A valine on a target helix lay at the heart of this site, where the framework and the CDR3 loop of the starting nanobody met. The target was a terminase small subunit from an unclassified Caudoviricetes virus, possibly a single domain of it. Nothing here was measured: every structure and outcome is a prediction.

Target sequence: MKFAAFQNPAVFELLNRLFVAQVPVKVAYKLSKIQKAVTVESERYQELRMKIVTKHGSKDEAGELIVDEAGNAKLEDGVIEALVEEMRELHDIEVALDNKIKLDDLEKVELSATDLSILEMLDILEE

Starting nanobody: QVQLVESGGGLVQPGGSLRLSCAASGFTLTDADMYWVRQAPGKGPEWLSHMNKDGSTIKYTDSVKGRFTISRDNAKNTLYLQMNSLKPDDTAVYYCVALFMNPFLDPYWGQGTQVTVSS

Modelled complex:
Amino acid sequence: MKFAAFQNPAVFELLNRLFVAQVPVKVAYKLSKIQKAVTVESERYQELRMKIVTKHGSKDEAGELIVDEAGNAKLEDGVIEALVEEMRELHDIEVALDNKIKLDDLEKVELSATDLSILEMLDILEE
Amino acid sequence: QVQLVESGGGLVQPGGSLRLSCAASGFTLTDADMYWVRQAPGKGPEWLSHMNKDGSTIKYTDSVKGRFTISRDNAKNTLYLQMNSLKPDDTAVYYCVALFMNPFLDPYWGQGTQVTVSS
């Protein structure tokens, strides 16, 4: 999966739905490992993203990042391009999730076409 | 899901014109700052033009001022780049970029469209 997947909140919504679904214990175990792995990588993504924001964001006299009321970092005109280029590099990072599930393992779970697209994007489906 | 799809690239002679389109889905163009960026082989990205989300501020880099025009059609949810007086140095892959300031600086890139300016 690419870190760009973490830009889509539907990823977490789907994984939470699958985690609480009633499935056989072997499937529940795989789903719990997938959710844990995605959580670890999501936290790493957020850490790296915040390093990029902090690197380019304006600082106050105490050296703290200046944020607006919405929580957005204050950026001077010359830095947005560099920040966005670094974010693109971050979003292109690929990670392999060690655990996969079969679509048949989810036979009792109602999945939309959108849900299937997210599962394919995460690269967690096996034949 | 936010998606950007560029089109309208191709082969054109020097002095010619092209209009690039960037079809947006999963958001409304007026919710993001929009950019055109190009990347030539073996070179870093060059930021060509910027339109802020309400359309009140439009900027161009010096190399394209007077030749390129950024615009949008909100009814079609599409961003445009009109490129006139094309030069061989304009040969590149052209991308549109959507930047959301909320939550924290969330940029999305299109797949790019190839523009080749050659005799």

Numbering runs sequentially along each chain, without an antibody scheme. The valine was the target's Val84, contacted by the nanobody's Trp47, Leu99, Pro107 and Trp109. The starting design was the first baseline.

## Round 1: positions 102 and 107

Changing Asn102 to Thr and Pro107 to Val, both in CDR3, decreased predicted affinity. Position 102 only grazed the target's Asn72 either way. Val107 kept the backbone hydrogen bond to the target's Gln7 and the packing on Val84 and Met87, but lost His91. The nanobody's Asp106 also lost its bond to Gln7. Neither edit was kept, and their effects could not be separated.

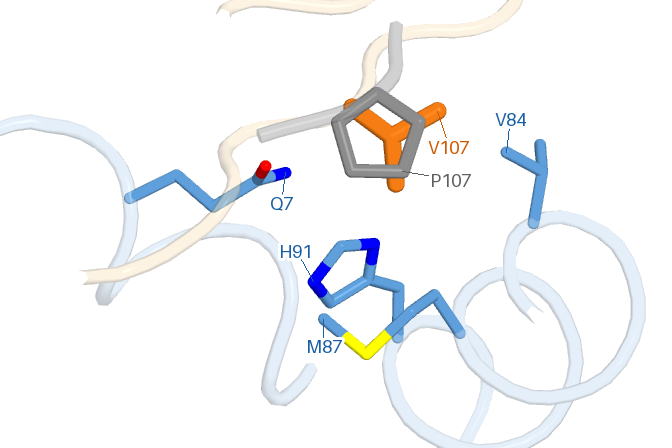
Pro107 to Val beside target Gln7, Val84, Met87 and His91, with the old side chain gray, the new one orange and target residues blue. Here and below, any dashes link polar atoms that lie close in one sampled model; the description keeps to bonds found in a majority of the models.

## Round 2: position 103

Pro103 to Gln, in CDR3, was predicted to be beneficial and entered the baseline. Proline had brushed the target's Asn72, while glutamine lightly touched Val53, Leu65, Val67 and Gly71. The nanobody's Leu105 gained packing on target Ala73, and Met101 lost its backbone bond to Asn72. These contacts explain little, though removing proline's constraint may have let the loop settle.

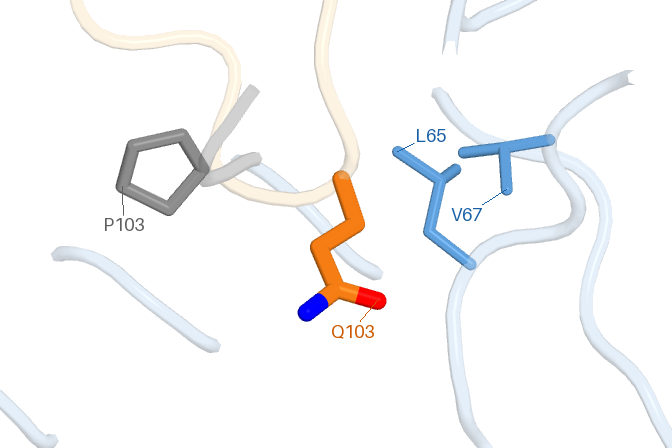
Pro103 to Gln near target Leu65 and Val67, with the old binder laid onto the new pose.

## Round 3: position 108

With Tyr108 to Asn, in CDR3, predicted affinity fell sharply. Tyrosine had packed on the target's Gln7, and the variant could not be placed reliably. A short polar side chain probably could not replace the broad ring. Tyr108 stayed.

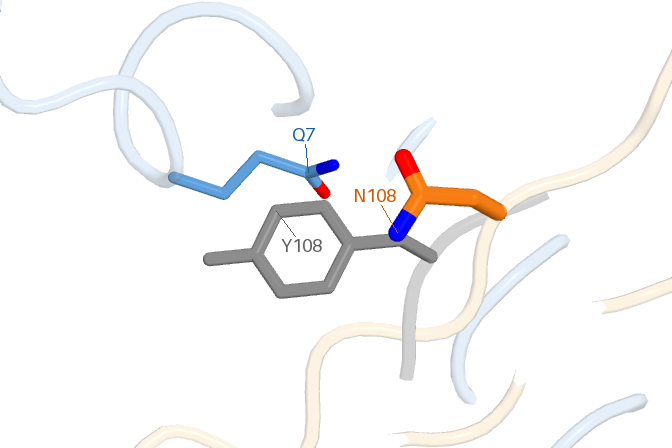
Tyr108 to Asn beside target Gln7.

## Round 4: positions 35 and 102

Tyr35 to Asp, in CDR1, together with Asn102 to Asp gave a much weaker expected binder and was discarded. Tyr35 had only skimmed the target's Ile80, and Asn102 its Gly71 and Ala73. No dependable pose emerged. Added negative charge may suit this acid-rich site poorly, but neither edit was tested alone.

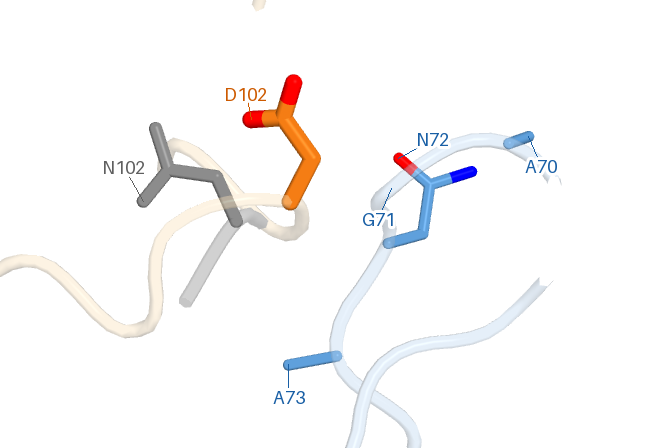
Asn102 to Asp near target Gly71, Asn72 and Ala73, with the variant laid onto the earlier pose.

## Round 5: position 107

Pro107 to Arg was predicted to be strongly deleterious. Proline had rested on the target's Val84 and Met87, its backbone bonded to Gln7. The variant's placement was uncertain, and a long, charged side chain plausibly fitted this nonpolar patch badly. Proline remained.

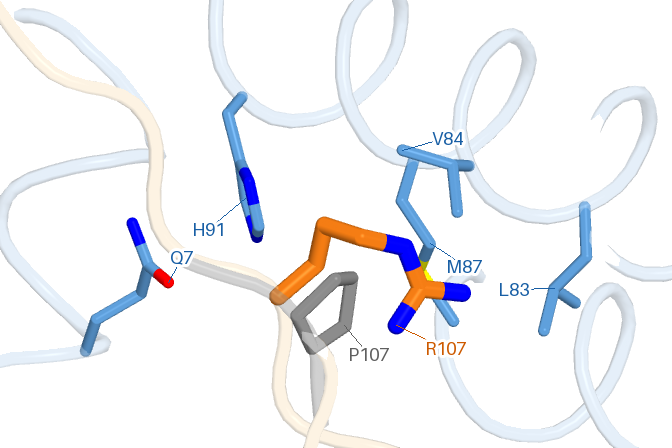
Pro107 to Arg among target Gln7, Val84, Met87 and His91.

## Round 6: positions 105 and 108

The CDR3 edits Leu105 to Trp and Tyr108 to Phe increased predicted affinity, and both were carried forward. Leucine had packed on the target's Ala73, Leu75 and Leu83. Tryptophan retained both leucines, reached Ile80 and hydrogen-bonded to the Ala73 backbone, as befits a large nonpolar ring bearing an NH. Phe108 still packed on Gln7.

Nearby, the nanobody's Gln103 gained a backbone bond to target Asn72 and Asp106 a salt bridge with Arg49, while Phe104 lost its backbone bond to Arg49. The gain belonged to the pair, since neither edit was isolated.

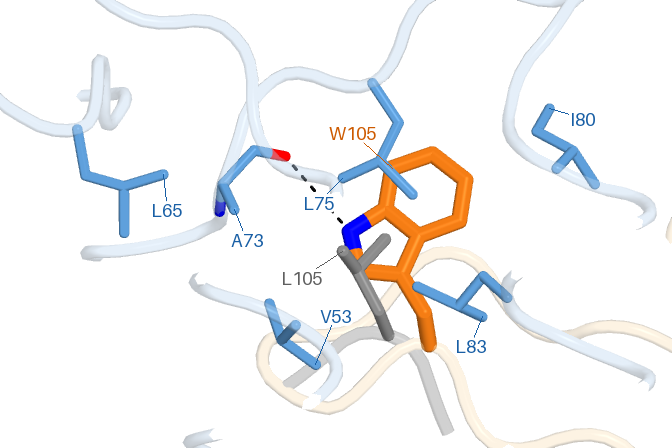
Leu105 to Trp among target Ala73, Leu75, Ile80 and Leu83.

## Round 7: position 104

Phe104 to Tyr, in CDR3, was predicted to be roughly neutral. Both rings packed on the target's Arg49 and Met50, so the hydroxyl apparently added nothing. The baseline was unchanged.

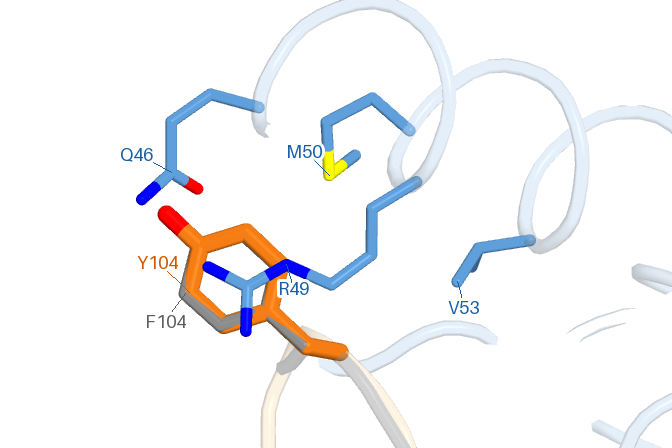
Phe104 to Tyr beside target Arg49 and Met50.

## Round 8: positions 103 and 106

Predicted affinity decreased steeply with Gln103 to His and Asp106 to Asn, also in CDR3. Position 103 lost its backbone bond to the target's Asn72 and merely brushed Arg49. Uncharged Asn106 gave up the salt bridge with Arg49 and hydrogen-bonded to Gln7 instead. Either loss could have mattered, and both edits were dropped.

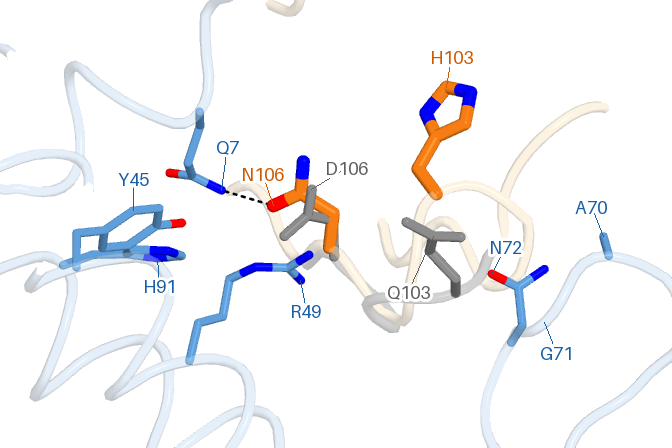
Gln103 to His and Asp106 to Asn near target Gln7, Arg49 and Asn72.

## Round 9: position 104

Phe104 to Asn produced a stronger expected binder, which became the baseline. The ring's packing on the target's Arg49 and Met50 gave way to hydrogen bonds, from the Asn104 backbone to Arg49 and Asn72, and from Asn104 to the Ala73 backbone. A small polar residue seemed to suit this target loop better than a ring.

The nanobody's Gln103 moved its backbone bond from Asn72 to Arg49, and Asp106 traded its salt bridge for a hydrogen bond to Gln7. That bridge was therefore apparently dispensable.

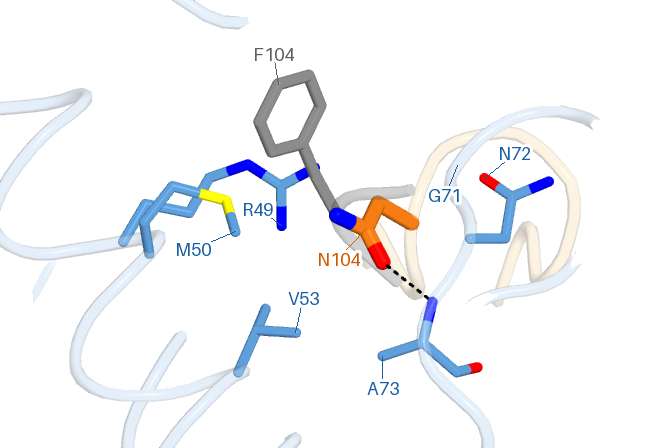
Phe104 to Asn near target Arg49, Met50, Asn72 and Ala73.

## Round 10: position 108

Phe108 to Gln lowered predicted affinity and was not kept. Glutamine still packed on the target's Gln7, but the nanobody's Gln103 lost its backbone bond to Arg49. As in round 3, an amide seemed a poor substitute for an aromatic ring.

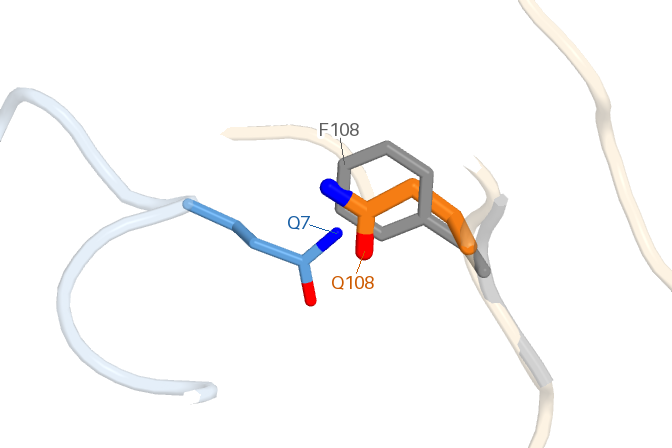
Phe108 to Gln beside target Gln7.

## Round 11: position 35

Tyr35 to Val was predicted to be deleterious, so tyrosine stayed. Its faint contact with the target's Ile80 disappeared. Elsewhere, the nanobody's Trp47 lost packing on Glu85, Trp105 lost Leu83, and Asn104 lost its backbone bond to Arg49 while gaining packing on Val53. Tyrosine may have helped mainly by supporting other binder residues.

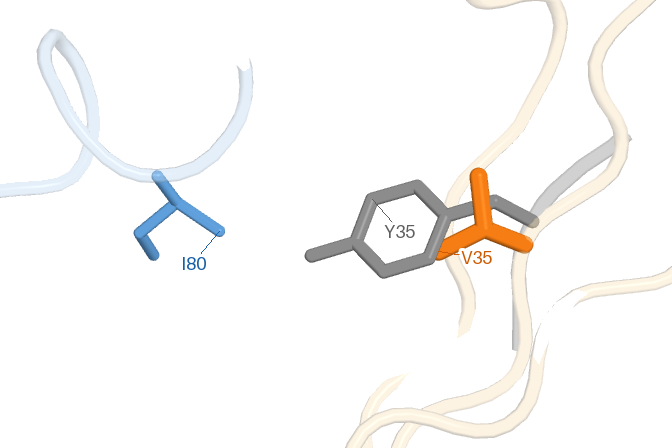
Tyr35 to Val near target Ile80.

## Round 12: positions 104 and 108

Combining Asn104 to Trp with Phe108 to Thr greatly decreased predicted affinity. The edits replaced the residue bonded to the target's Arg49, Asn72 and Ala73 and the ring lying on Gln7. Without a trustworthy pose, the cause remained open. Neither was adopted.

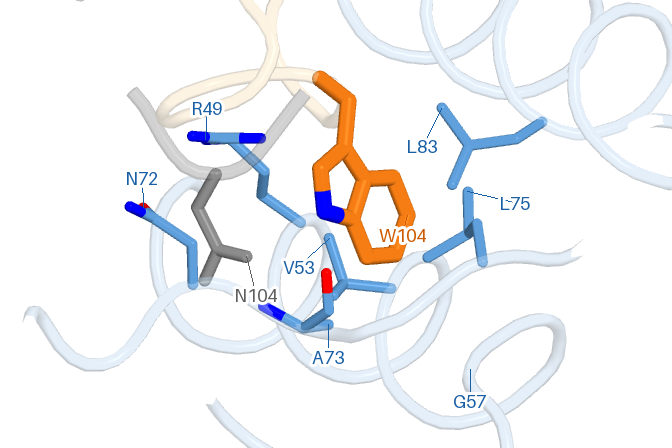
Asn104 to Trp near target Arg49, Asn72 and Ala73, with the variant laid onto the earlier pose.

## Round 13: position 107

Pro107 to Arg, retried on the newer baseline, was again expected to be a far weaker binder. Proline now packed on the target's His91 as well as Val84 and Met87, and arginine once more left the pose unresolved. The edit was discarded.

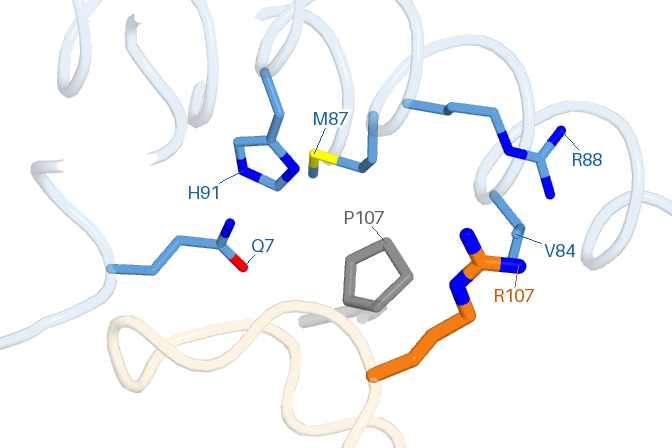
Pro107 to Arg among target Val84, Met87, Arg88 and His91.

## Round 14: position 107

Pro107 to Leu also cut predicted affinity severely and was set aside. Although leucine is nonpolar, no reliable complex was modelled. Proline's compact shape or backbone rigidity, beyond simple hydrophobicity, probably mattered against the target's Val84, Met87 and His91.

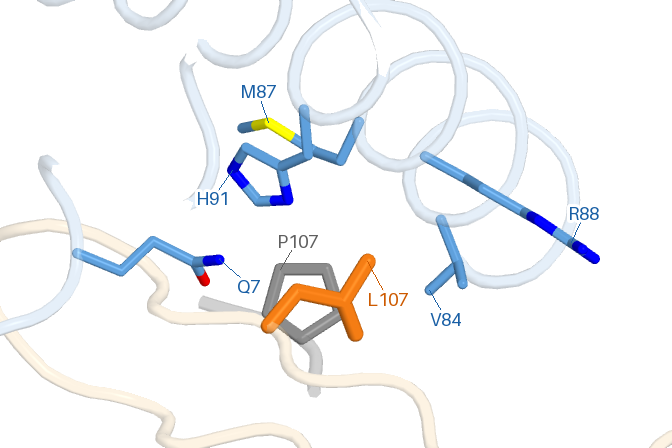
Pro107 to Leu among target Val84, Met87, Arg88 and His91.

## Round 15: positions 103 and 105

Reverting Gln103 to Pro and Trp105 to Leu was predicted to be highly deleterious. Position 103 lost its backbone bond to the target's Arg49. Leu105 packed on Val53, Leu75 and Leu83, but lacked Ile80 and the bond to Ala73. This agreed with rounds 2 and 6 without apportioning the loss, and the baseline stood.

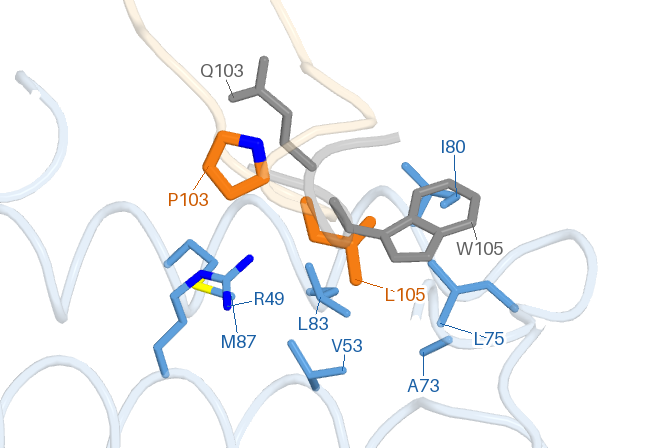
Gln103 to Pro and Trp105 to Leu near target Arg49, Ala73, Leu75, Ile80 and Leu83.

## Round 16: positions 102 and 108

A large drop in predicted affinity followed Asn102 to Gly with Phe108 to Pro. Asn102 had scarcely touched the target's Asn72, whereas Phe108 had packed on Gln7. The variant had no convincing pose. Glycine loosens a backbone and proline restricts it, so either might have distorted CDR3. Both were rejected.

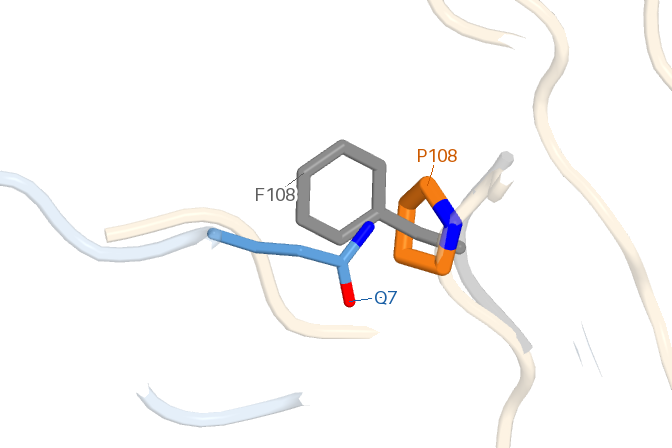
Phe108 to Pro beside target Gln7, with the variant laid onto the earlier pose.

## Round 17: positions 105 and 107

Trp105 to Leu with Pro107 to Val made a much weaker expected binder, and neither was retained. Leu105 spread across the target's Val53, Leu65, Ala73, Leu75 and Leu83, but lost Ile80 and the hydrogen bond. Val107 again missed His91. The pose shifted, drawing the nanobody's Leu99 off target Val84 and its Trp47 out of packing with Glu85. New contacts elsewhere apparently did not compensate.

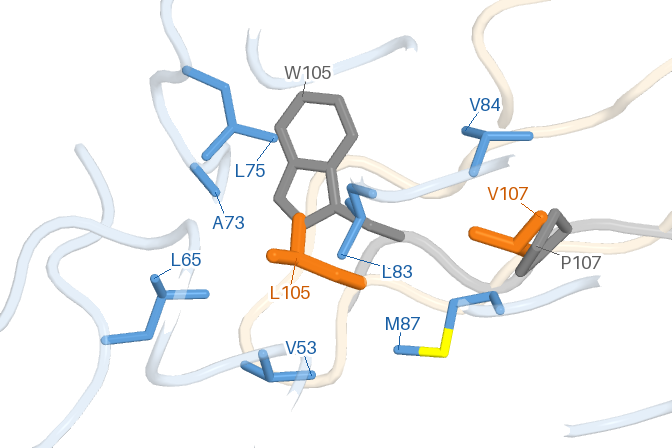
Trp105 to Leu and Pro107 to Val near target Ala73, Leu75, Leu83, Val84 and Met87.

## What the target wants

The best design came from round 9 and carried Pro103 to Gln, Phe104 to Asn, Leu105 to Trp and Tyr108 to Phe. Its interface was confidently modelled, and its predicted affinity far exceeded that of the start.

Final nanobody: QVQLVESGGGLVQPGGSLRLSCAASGFTLTDADMYWVRQAPGKGPEWLSHMNKDGSTIKYTDSVKGRFTISRDNAKNTLYLQMNSLKPDDTAVYYCVALFMNQNWDPFWGQGTQVTVSS

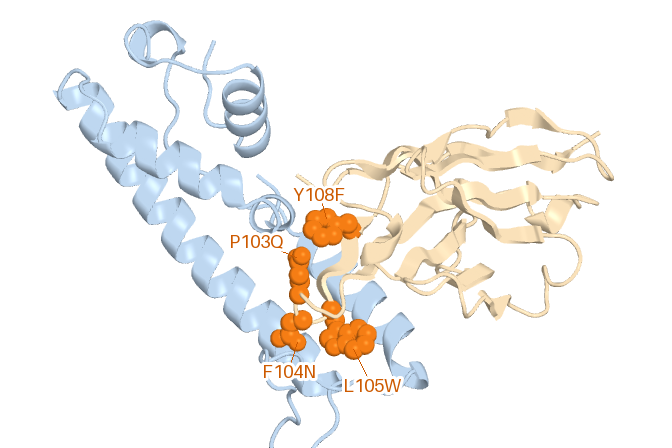
The whole final complex, with the target pale blue, the binder pale orange and side chains that differ from the start as orange spheres.

The predictions favored an interface carried by CDR3 positions 103 to 108. Gln103 and a small, polar Asn104 supplied hydrogen bonds around the target's Arg49, Asn72 and Ala73. Tryptophan at 105 covered target Leu75, Ile80 and Leu83, proline at 107 fitted Val84, Met87 and His91, and Asp106 and an aromatic ring at 108 engaged Gln7. The framework's Trp47 and Trp109, never edited, also packed on Val84.

The predictions disfavored replacing Pro107, restoring proline at 103, putting an amide at 108 and shrinking Tyr35. With less certainty, because the edits came in pairs, they also argued against leucine at 105 and added acidic residues at 35 and 102.